Designing a nanobody against a FluMu N-terminal domain protein

The target is a Mu-like prophage FluMu N-terminal domain-containing protein from Zooshikellaceae, possibly just one domain of it. Its site is mostly helical, mixing acidic and nonpolar side chains. All complexes here are computer models, and all outcomes are predictions drawn from them rather than measurements.

Target sequence: MPEGYLIRSKQSPGFRRCNRYFPYEGITIPTNELDADTLATLKAEPRLIIKHGEFEGLAEEVEINKTTPDALEDIIEVIGMLDANHNEDDWAKDGKPKVEAIEGLLGKDVSAAQRNQAWAEYQQRVK

Starting nanobody: QVQLQESGGGLVQPGGSLRLSCAASGTDVSLYVMGWYRQAPGKERELVASIFSSGSTNYAESVEGRFTISRDNVKNTLYLQMNSLKPEDTAMYYCRDFLTYSWGQGTQVTVSS

Predicted complex (target, then binder):
Amino acid sequence: MPEGYLIRSKQSPGFRRCNRYFPYEGITIPTNELDADTLATLKAEPRLIIKHGEFEGLAEEVEINKTTPDALEDIIEVIGMLDANHNEDDWAKDGKPKVEAIEGLLGKDVSAAQRNQAWAEYQQRVK
Amino acid sequence: QVQLQESGGGLVQPGGSLRLSCAASGTDVSLYVMGWYRQAPGKERELVASIFSSGSTNYAESVEGRFTISRDNVKNTLYLQMNSLKPEDTAMYYCRDFLTYSWGQGTQVTVSS
Repeated sequence: MPEGYLIRSKQSPGFRRCNRYFPYEGITIPTNELDADTLATLKAEPRLIIKHGEFEGLAEEVEINKTTPDALEDIIEVIGMLDANHNEDDWAKDGKPKVEAIEGLLGKDVSAAQRNQAWAEYQQRVK
Repeated sequence: QVQLQESGGGLVQPGGSLRLSCAASGTDVSLYVMGWYRQAPGKERELVASIFSSGSTNYAESVEGRFTISRDNVKNTLYLQMNSLKPEDTAMYYCRDFLTYSWGQGTQVTVSS
């Protein structure tokens, strides 16, 4: 059985690190697709869960899946839409975008944790 | 610097179809979320369709199943395919680029028997 790493985000829907997206449900990556520096960075990330092992049927999968949305990136972009709209009702008293406002433009359910992560990333990008 | 030019509007009968185009320059249609808005006389602009950099889309309930947003990265153009048009779809249609906060000038769609 091919050897690899099962990598899950502790945060729903997922977490991006080292130019890769790690869904909450997990993704397996063959050992030969991670260099030592990348692996060390991922192992040091407290928001990821990494298990090393042998995983059936996963070494043959192509990592590229254009039908899987990047839910965090979409939430970040919706926050940008809310910012451009300047509608005071879209923003909580503490200045964070309301989860309900994001869900309205995204068309999908969003957790407060996903909103918080996307909001932090959005603020980094617009600085 | 950024220009968004809508086209493809016109007069159609109920049940007809139109395809709107938004040709972009000074920006890239694939880098960030873009949207189609419409404004009927006496009403506020409303978002009818969005396409995210991931390719994911979202639609207003009133157009779900009838309208399709898409883009062609080679032509740097955003599209709105509008099928099964109704009189209540009559409006000025605008594209919007949320990366640069730009609006197009609009194209008129009139659905009338």

Numbering is sequential along each chain, with no antibody scheme. Initially, the binder's CDR1 meets target Glu77 and Met81, CDR2 spans Asp74 to Met81 and reaches Leu105 and Leu106, and CDR3 lies against Met81, Ala84 and Asn85. Each round mutates the working design, the best so far, and is compared with it. Mutated residues always belong to the binder, and their contact partners to the target.

1. Problem: In CDR2, Phe52 rests against target Asp74, Glu77, Val78, Met81 and Leu106, Ser53 hydrogen-bonds to Glu77, and Asn58 bonds to the Leu105 backbone and touches Leu106. What do F52G, S53N and N58G do? Solution: They are predicted to diminish binding sharply, and no reliable complex emerges. The glycines probably strip away too much contact surface.

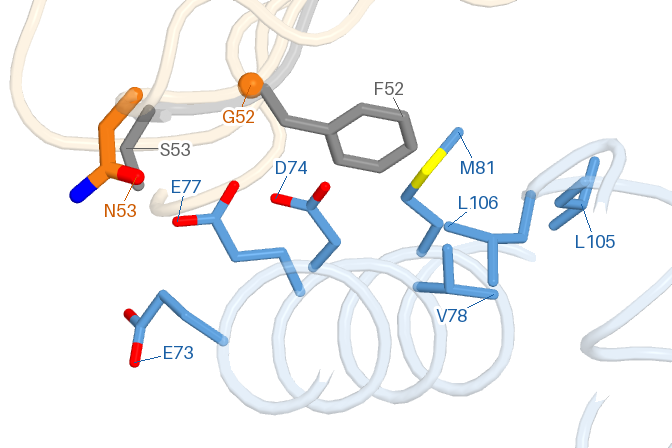
F52G and S53N near target Asp74, Glu77, Val78 and Met81, with old side chains gray, new ones orange and target residues blue. Here and below, any dashes link polar atoms that lie close in one sampled model; a bond that most other predictions lack is treated as absent in the text.

2. Problem: Asn58 meets target Leu105 and Leu106, while Tyr101 in CDR3 leans on Ala84. How do N58Y and Y101R fare? Solution: The pair is predicted to boost binding and enters the working design. Tyr58 hydrogen-bonds to the Gly104 backbone and lies against Leu105 and Gly107. Arg101 keeps the Ala84 contact, forms a salt bridge with Asp83 and hydrogen-bonds to Tyr122. Both the larger ring and the complementary charge may help.

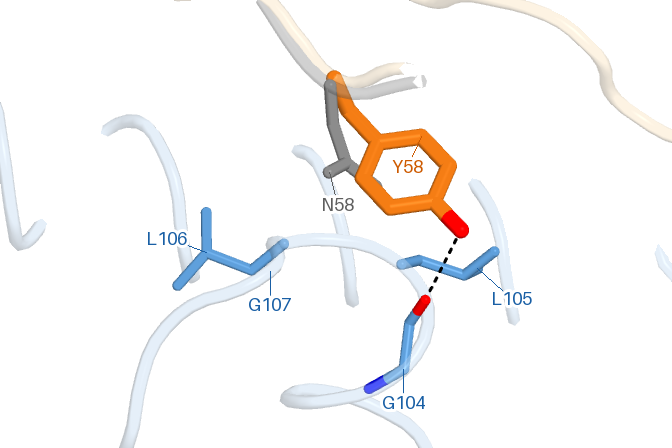
N58Y beside target Gly104, Leu105, Leu106 and Gly107.

3. Problem: Tyr32 in CDR1 rests on target Glu77, Ser54 in CDR2 touches Asp70 and bonds to Asp74, and Tyr58 meets Gly104, Leu105 and Gly107. What follows from Y32H, S54R and Y58N? Solution: Predicted binding diminishes greatly. His32 only grazes Glu77, Arg54 approaches the like-charged Arg16, and Asn58 makes just a bond to the Leu105 backbone. Binder Val33 also loses its bond to Glu77. Reduced packing and charge repulsion may both contribute.

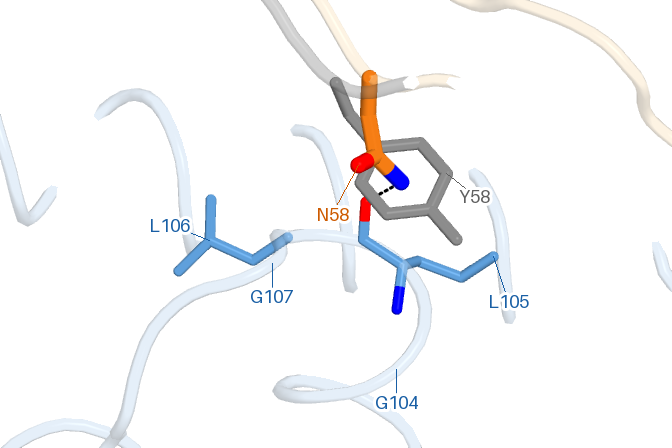
Y58N beside target Gly104, Leu105, Leu106 and Gly107.

4. Problem: Tyr32 contacts target Glu77, and Arg101 engages Asp83, Ala84 and Tyr122. What is the effect of Y32H and R101Q? Solution: Binding is predicted to diminish steeply, with no dependable placement of the binder. Glutamine can hydrogen-bond but cannot form a salt bridge, a plausible cost alongside histidine's smaller ring.

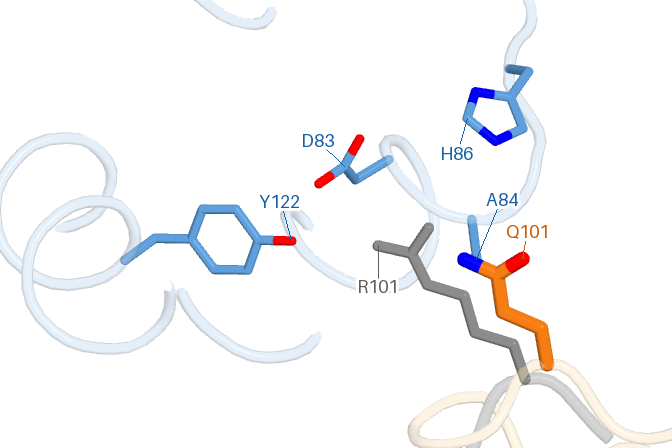
R101Q near target Asp83, Ala84, His86 and Tyr122.

5. Problem: Ser54 sits by target Asp70 and Asp74, and Phe98 in CDR3 covers Met81 and Ala84. What happens with S54R and F98M? Solution: These mutations are predicted to diminish binding severely, leaving the complex uncertain. Arginine may fit less well than serine despite the nearby acids, and flexible methionine may replace a flat ring poorly.

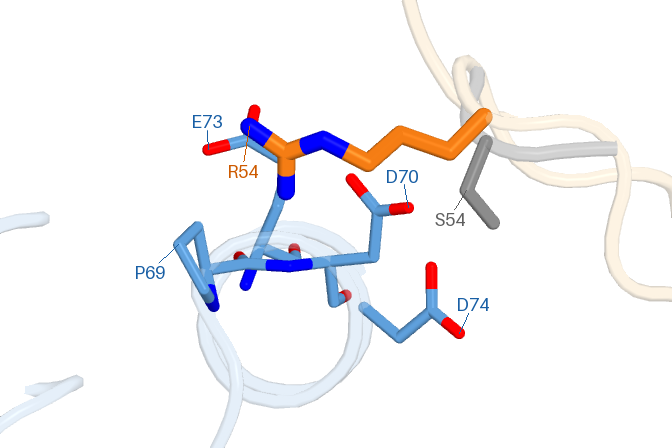
S54R near target Pro69, Asp70, Glu73 and Asp74.

6. Problem: Ser53 bonds to target Glu77 through both backbone and side chain, and Ser56 in CDR2 bonds to Asp74. How do S53V and S56G compare? Solution: They are predicted to diminish binding. Val53 touches Glu77 and keeps only the backbone bond, while Gly56 makes no lasting contact. The likely cost is losing hydroxyls that donate hydrogen bonds to the target's carboxylates.

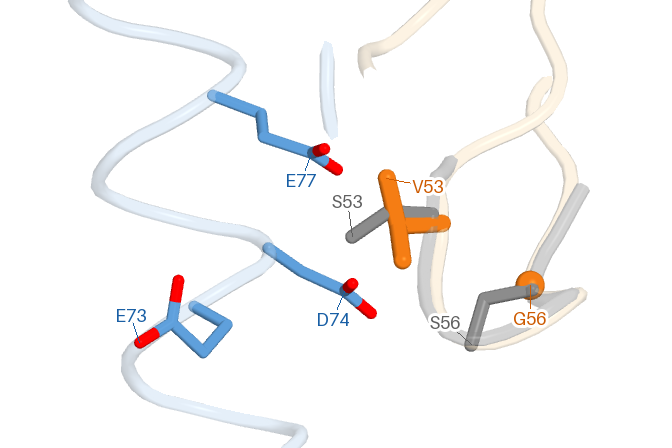
S53V and S56G near target Glu73, Asp74 and Glu77.

7. Problem: Tyr32 touches target Glu77, Val33 bonds to it through the backbone and nestles against it and Met81, and Arg101 pairs with Asp83. What do Y32H, V33Q and R101Q bring? Solution: Predicted binding again diminishes heavily, without a trustworthy complex. The other mutations already did this in round 4, so little can be learned about Gln33.

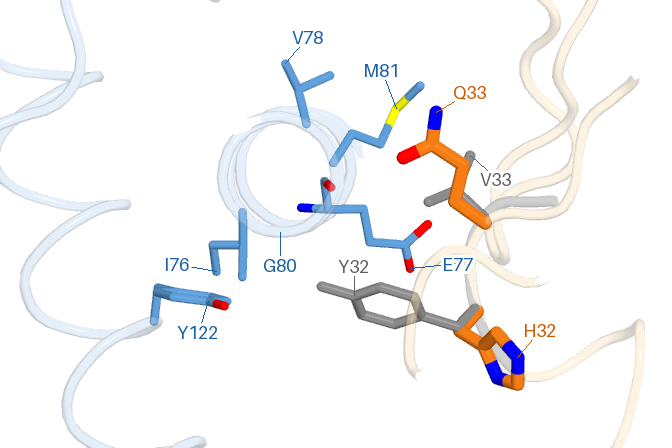
V33Q and Y32H near target Glu77, Val78, Gly80 and Met81.

8. Problem: Ser50 in CDR2 brushes target Met81, Ser53 bonds to Glu77, and Arg101 pairs with Asp83. What results from S50I, S53V and R101H? Solution: The set is predicted to diminish binding greatly, and the binder finds no convincing position. Valine lacks the hydroxyl, and short, mostly neutral histidine probably cannot sustain the salt bridge. Isoleucine's share is unknown.

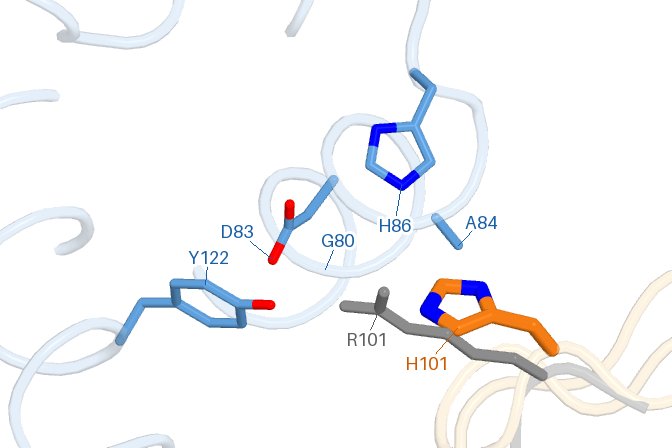
R101H near target Asp83, Ala84, His86 and Tyr122.

9. Problem: Phe52 lies on target Asp74, Glu77, Val78 and Leu106, Ser56 bonds to Asp74, and Phe98 covers Met81 and Ala84. How do F52Y, S56L and F98E fare? Solution: The prediction is much diminished binding, with no credible arrangement. Glu98 would bring charge to a nonpolar patch, and Leu56 cannot replace serine's hydrogen bond, so either may be responsible.

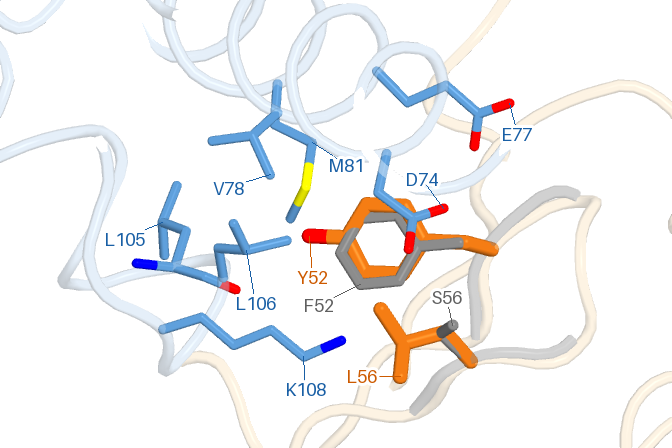
F52Y and S56L near target Asp74, Val78, Met81 and Leu106.

10. Problem: Val33 contacts target Glu77 and Met81, Ser56 bonds to Asp74, and Arg101 engages Asp83 and Tyr122. What do V33N, S56R and R101F change? Solution: They are predicted to diminish binding drastically, and the binder's placement is unresolved. Phe101 cannot pair with Asp83, while polar Asn33 and bulky Arg56 may suit their surroundings poorly.

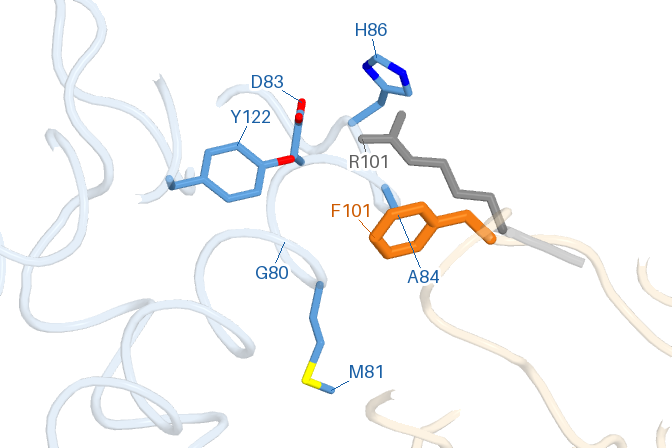
R101F near target Asp83, Ala84, His86 and Tyr122.

11. Problem: Phe98 covers target Met81 and Ala84, and Arg101 meets Asp83, Ala84 and Tyr122. What comes of F98M with R101Q? Solution: Modelled binding diminishes sharply. The binder shifts, with Met98 touching only Met81 and Gln101 scarcely reaching Ala84. Binder Leu47 now meets Met81, but Arg96 loses its bonds to Ala84 and Asn85, suggesting that the CDR3 contacts support one another.

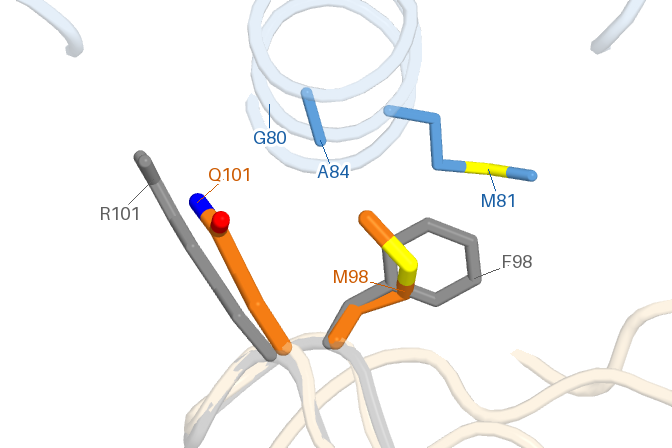
R101Q and F98M near target Gly80, Met81 and Ala84.

12. Problem: Ser53 bonds to target Glu77, Ser56 to Asp74, and Arg96 in CDR3 to Asn85 and the Ala84 backbone. What about S53T, S56E and R96F? Solution: A large drop in binding is predicted, and no reliable complex forms. Threonine keeps a hydroxyl, but Glu56 may repel Asp74, and Phe96 has no side-chain hydrogen-bond donor.

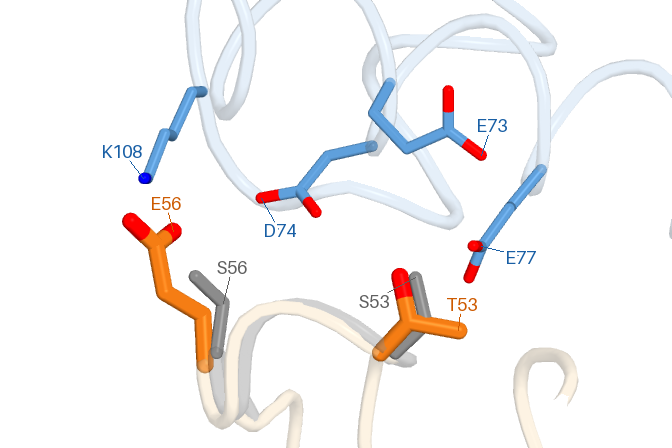
S53T and S56E near target Glu73, Asp74, Glu77 and Lys108.

13. Problem: In CDR1, Leu31 skims target Glu77 and Tyr32 rests on it, while Tyr58 meets Gly104, Leu105 and Gly107. What do L31Q, Y32F and Y58W do? Solution: Together they are predicted to boost binding, and all join the working design. Gln31 reaches Phe15, and Phe32 covers Gly80 as well as Glu77. Trp58 keeps the Gly104 backbone bond and lies against Leu105 and Leu106. Better packing is a likely reason, though no single mutation can be credited.

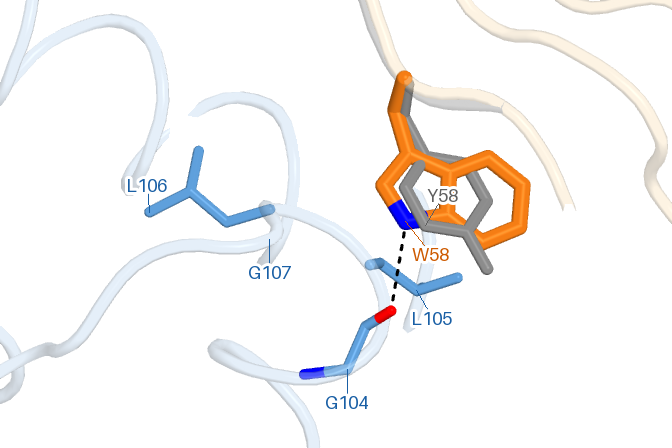
Y58W beside target Gly104, Leu105, Leu106 and Gly107.

14. Problem: Phe32 covers target Glu77 and Gly80, and Ser53 now bonds to Arg16 as well as Glu77. How do F32H and S53H fare? Solution: Binding is predicted to diminish greatly. His32 hardly meets Glu77, His53 retains only its backbone bond, and binder Phe98 leaves Ala84. Histidine seems to reproduce neither the larger ring's packing nor the hydroxyl's bonding.

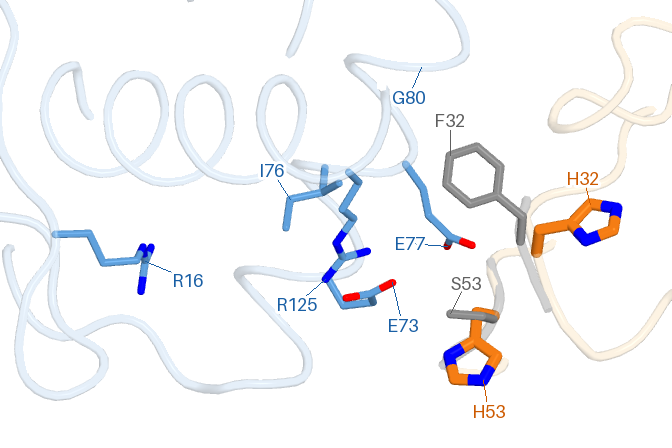
S53H and F32H near target Arg16, Glu77 and Gly80.

15. Problem: Asp28 in CDR1 has no stable target contact, while Arg96 bonds to target Ala84 and Asn85. What follows from D28E and R96F? Solution: The pair is predicted to diminish binding steeply. Glu28 likewise has no steady partner, Phe96 merely rests on Ala84, and binder Ser56 loses its Asp74 bond. Losing arginine's hydrogen bonds is the likelier cause.

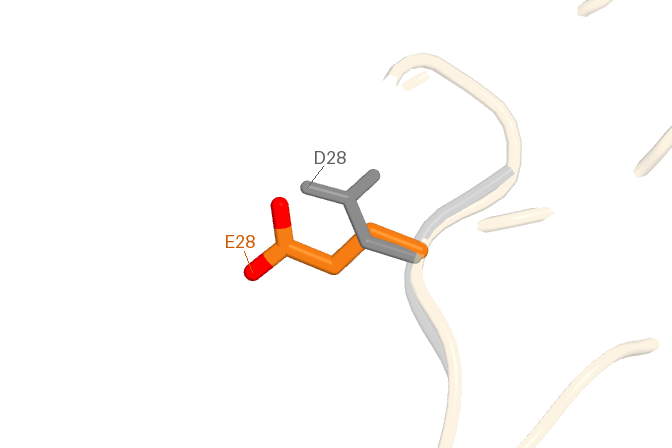
D28E, with no target residue near enough to be drawn.

16. Problem: Gln31 touches target Phe15, Ser56 bonds to Asp74, and Arg101 engages Asp83, Ala84 and Tyr122. What happens with Q31E, S56A and R101I? Solution: Predicted binding diminishes severely. Glu31 only brushes Glu77, Ala56 grazes Asp74, and Ile101 keeps just the Ala84 contact. Lost polar bonds and extra negative charge near an acidic surface probably add up.

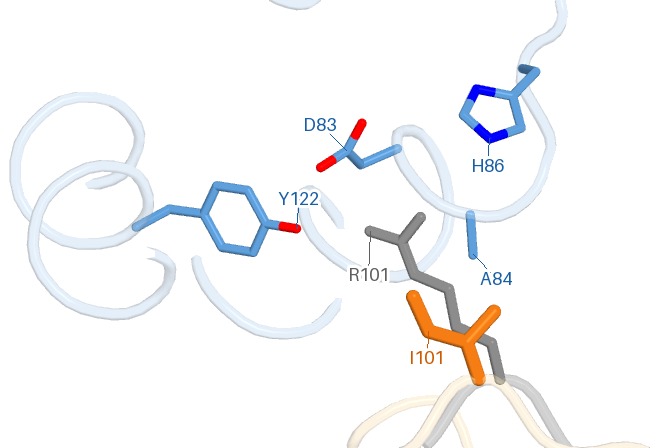
R101I near target Asp83, Ala84, His86 and Tyr122.

17. Problem: Phe32 covers target Glu77 and Gly80, Ser54 meets Asp70 and Asp74, and Trp58 lies along Gly104 to Leu106. What do F32Y, S54R and W58N yield? Solution: They are predicted to diminish binding. Tyr32 misses Gly80, and Asn58 bonds to the Leu105 backbone and touches Leu106. Arg54 reaches Glu73 and forms a salt bridge with Asp70 but gives up the Asp74 bond. The new ion pair apparently cannot offset the losses.

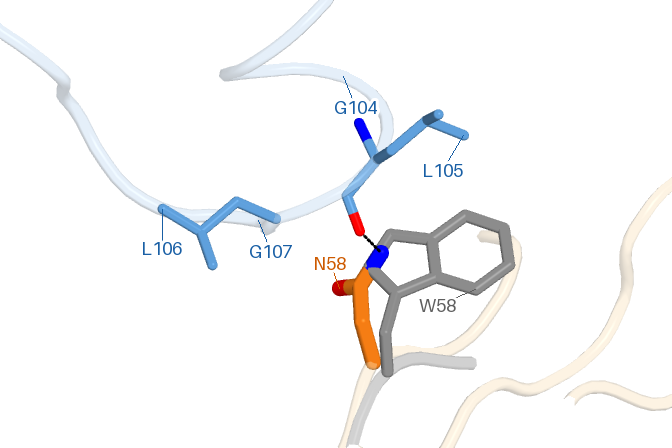
W58N beside target Gly104, Leu105, Leu106 and Gly107.

18. Problem: Phe52 rests on target Asp74, Glu77 and Val78, and Phe98 on Met81 and Ala84. What is the effect of adding hydroxyls through F52Y and F98Y? Solution: Binding is expected to diminish. Tyr52 leaves Glu77 but gains Met81, Leu106 and a bond to the Leu105 backbone. Tyr98 keeps its partners, while binder Arg96 loses its Ala84 bond. The contacts alone do not clearly explain this result.

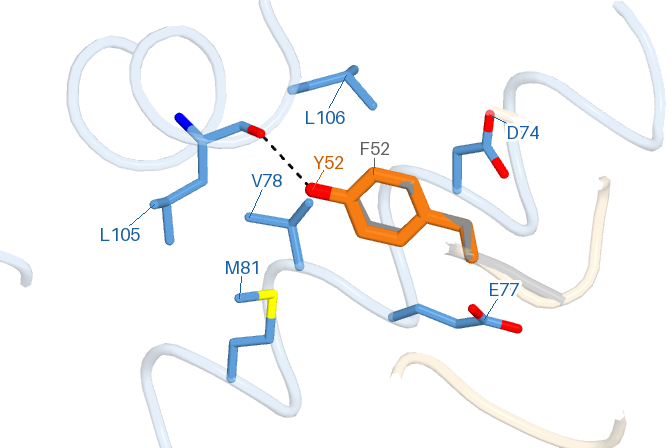
F52Y near target Asp74, Glu77, Val78, Met81, Leu105 and Leu106.

19. Problem: Asp28 lacks a steady partner, Phe32 covers target Glu77 and Gly80, and Phe98 covers Met81 and Ala84. How do D28N, F32N and F98L fare? Solution: They are predicted to diminish binding sharply, with no dependable complex. Removing both aromatic rings probably sacrifices too much packing.

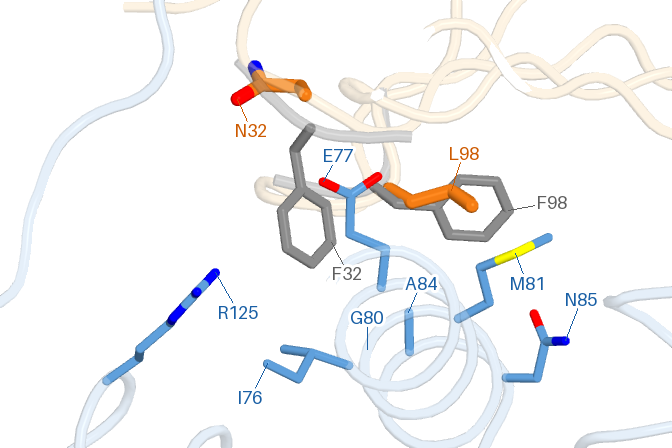
F98L and F32N near target Glu77, Gly80, Met81 and Ala84.

The best design overall comes from round 13 and differs from the start by L31Q, Y32F, N58W and Y101R. It is predicted to bind far better than the start, with a confidently modelled interface.

Final nanobody: QVQLQESGGGLVQPGGSLRLSCAASGTDVSQFVMGWYRQAPGKERELVASIFSSGSTWYAESVEGRFTISRDNVKNTLYLQMNSLKPEDTAMYYCRDFLTRSWGQGTQVTVSS

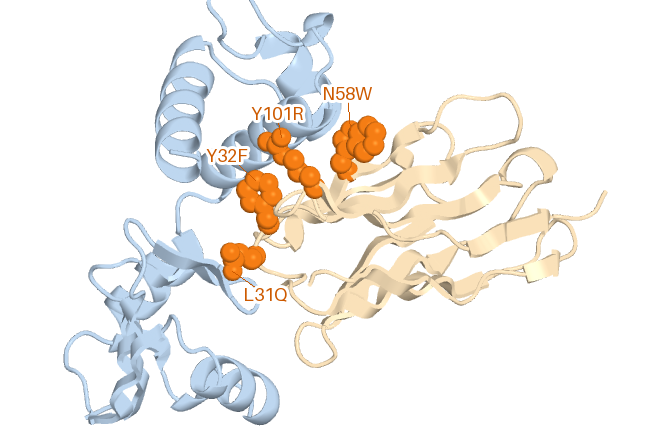
The final complex, with the target pale blue, the binder pale orange and side chains that differ from the start as orange spheres.

Because mutations come in groups, the preference at each position is an inference. The predictions favor aromatic packing along the target's helical face: binder Phe32 over Glu77 and Gly80, Phe52 over Asp74 to Val78, and Phe98 over Met81 and Ala84, with compact Val33 beside Met81. At binder position 58, they favor a large ring that can also bond to the target's Gly104 backbone, and Gln31 may add useful contact with target Phe15.

Around that core, the predictions favor small hydroxyl side chains, with binder Ser53 bonding to Glu77 and Ser54 and Ser56 to Asp74. They also favor binder Arg96 for bonds to Ala84 and Asn85, and Arg101 for Asp83 and Tyr122. They disfavor shrinking the aromatic rings, replacing those serines or arginines, and adding negative charge near the acidic face. Positive charge appears to need careful placement, since every variant with arginine at binder position 54 or 56 is predicted to bind less well.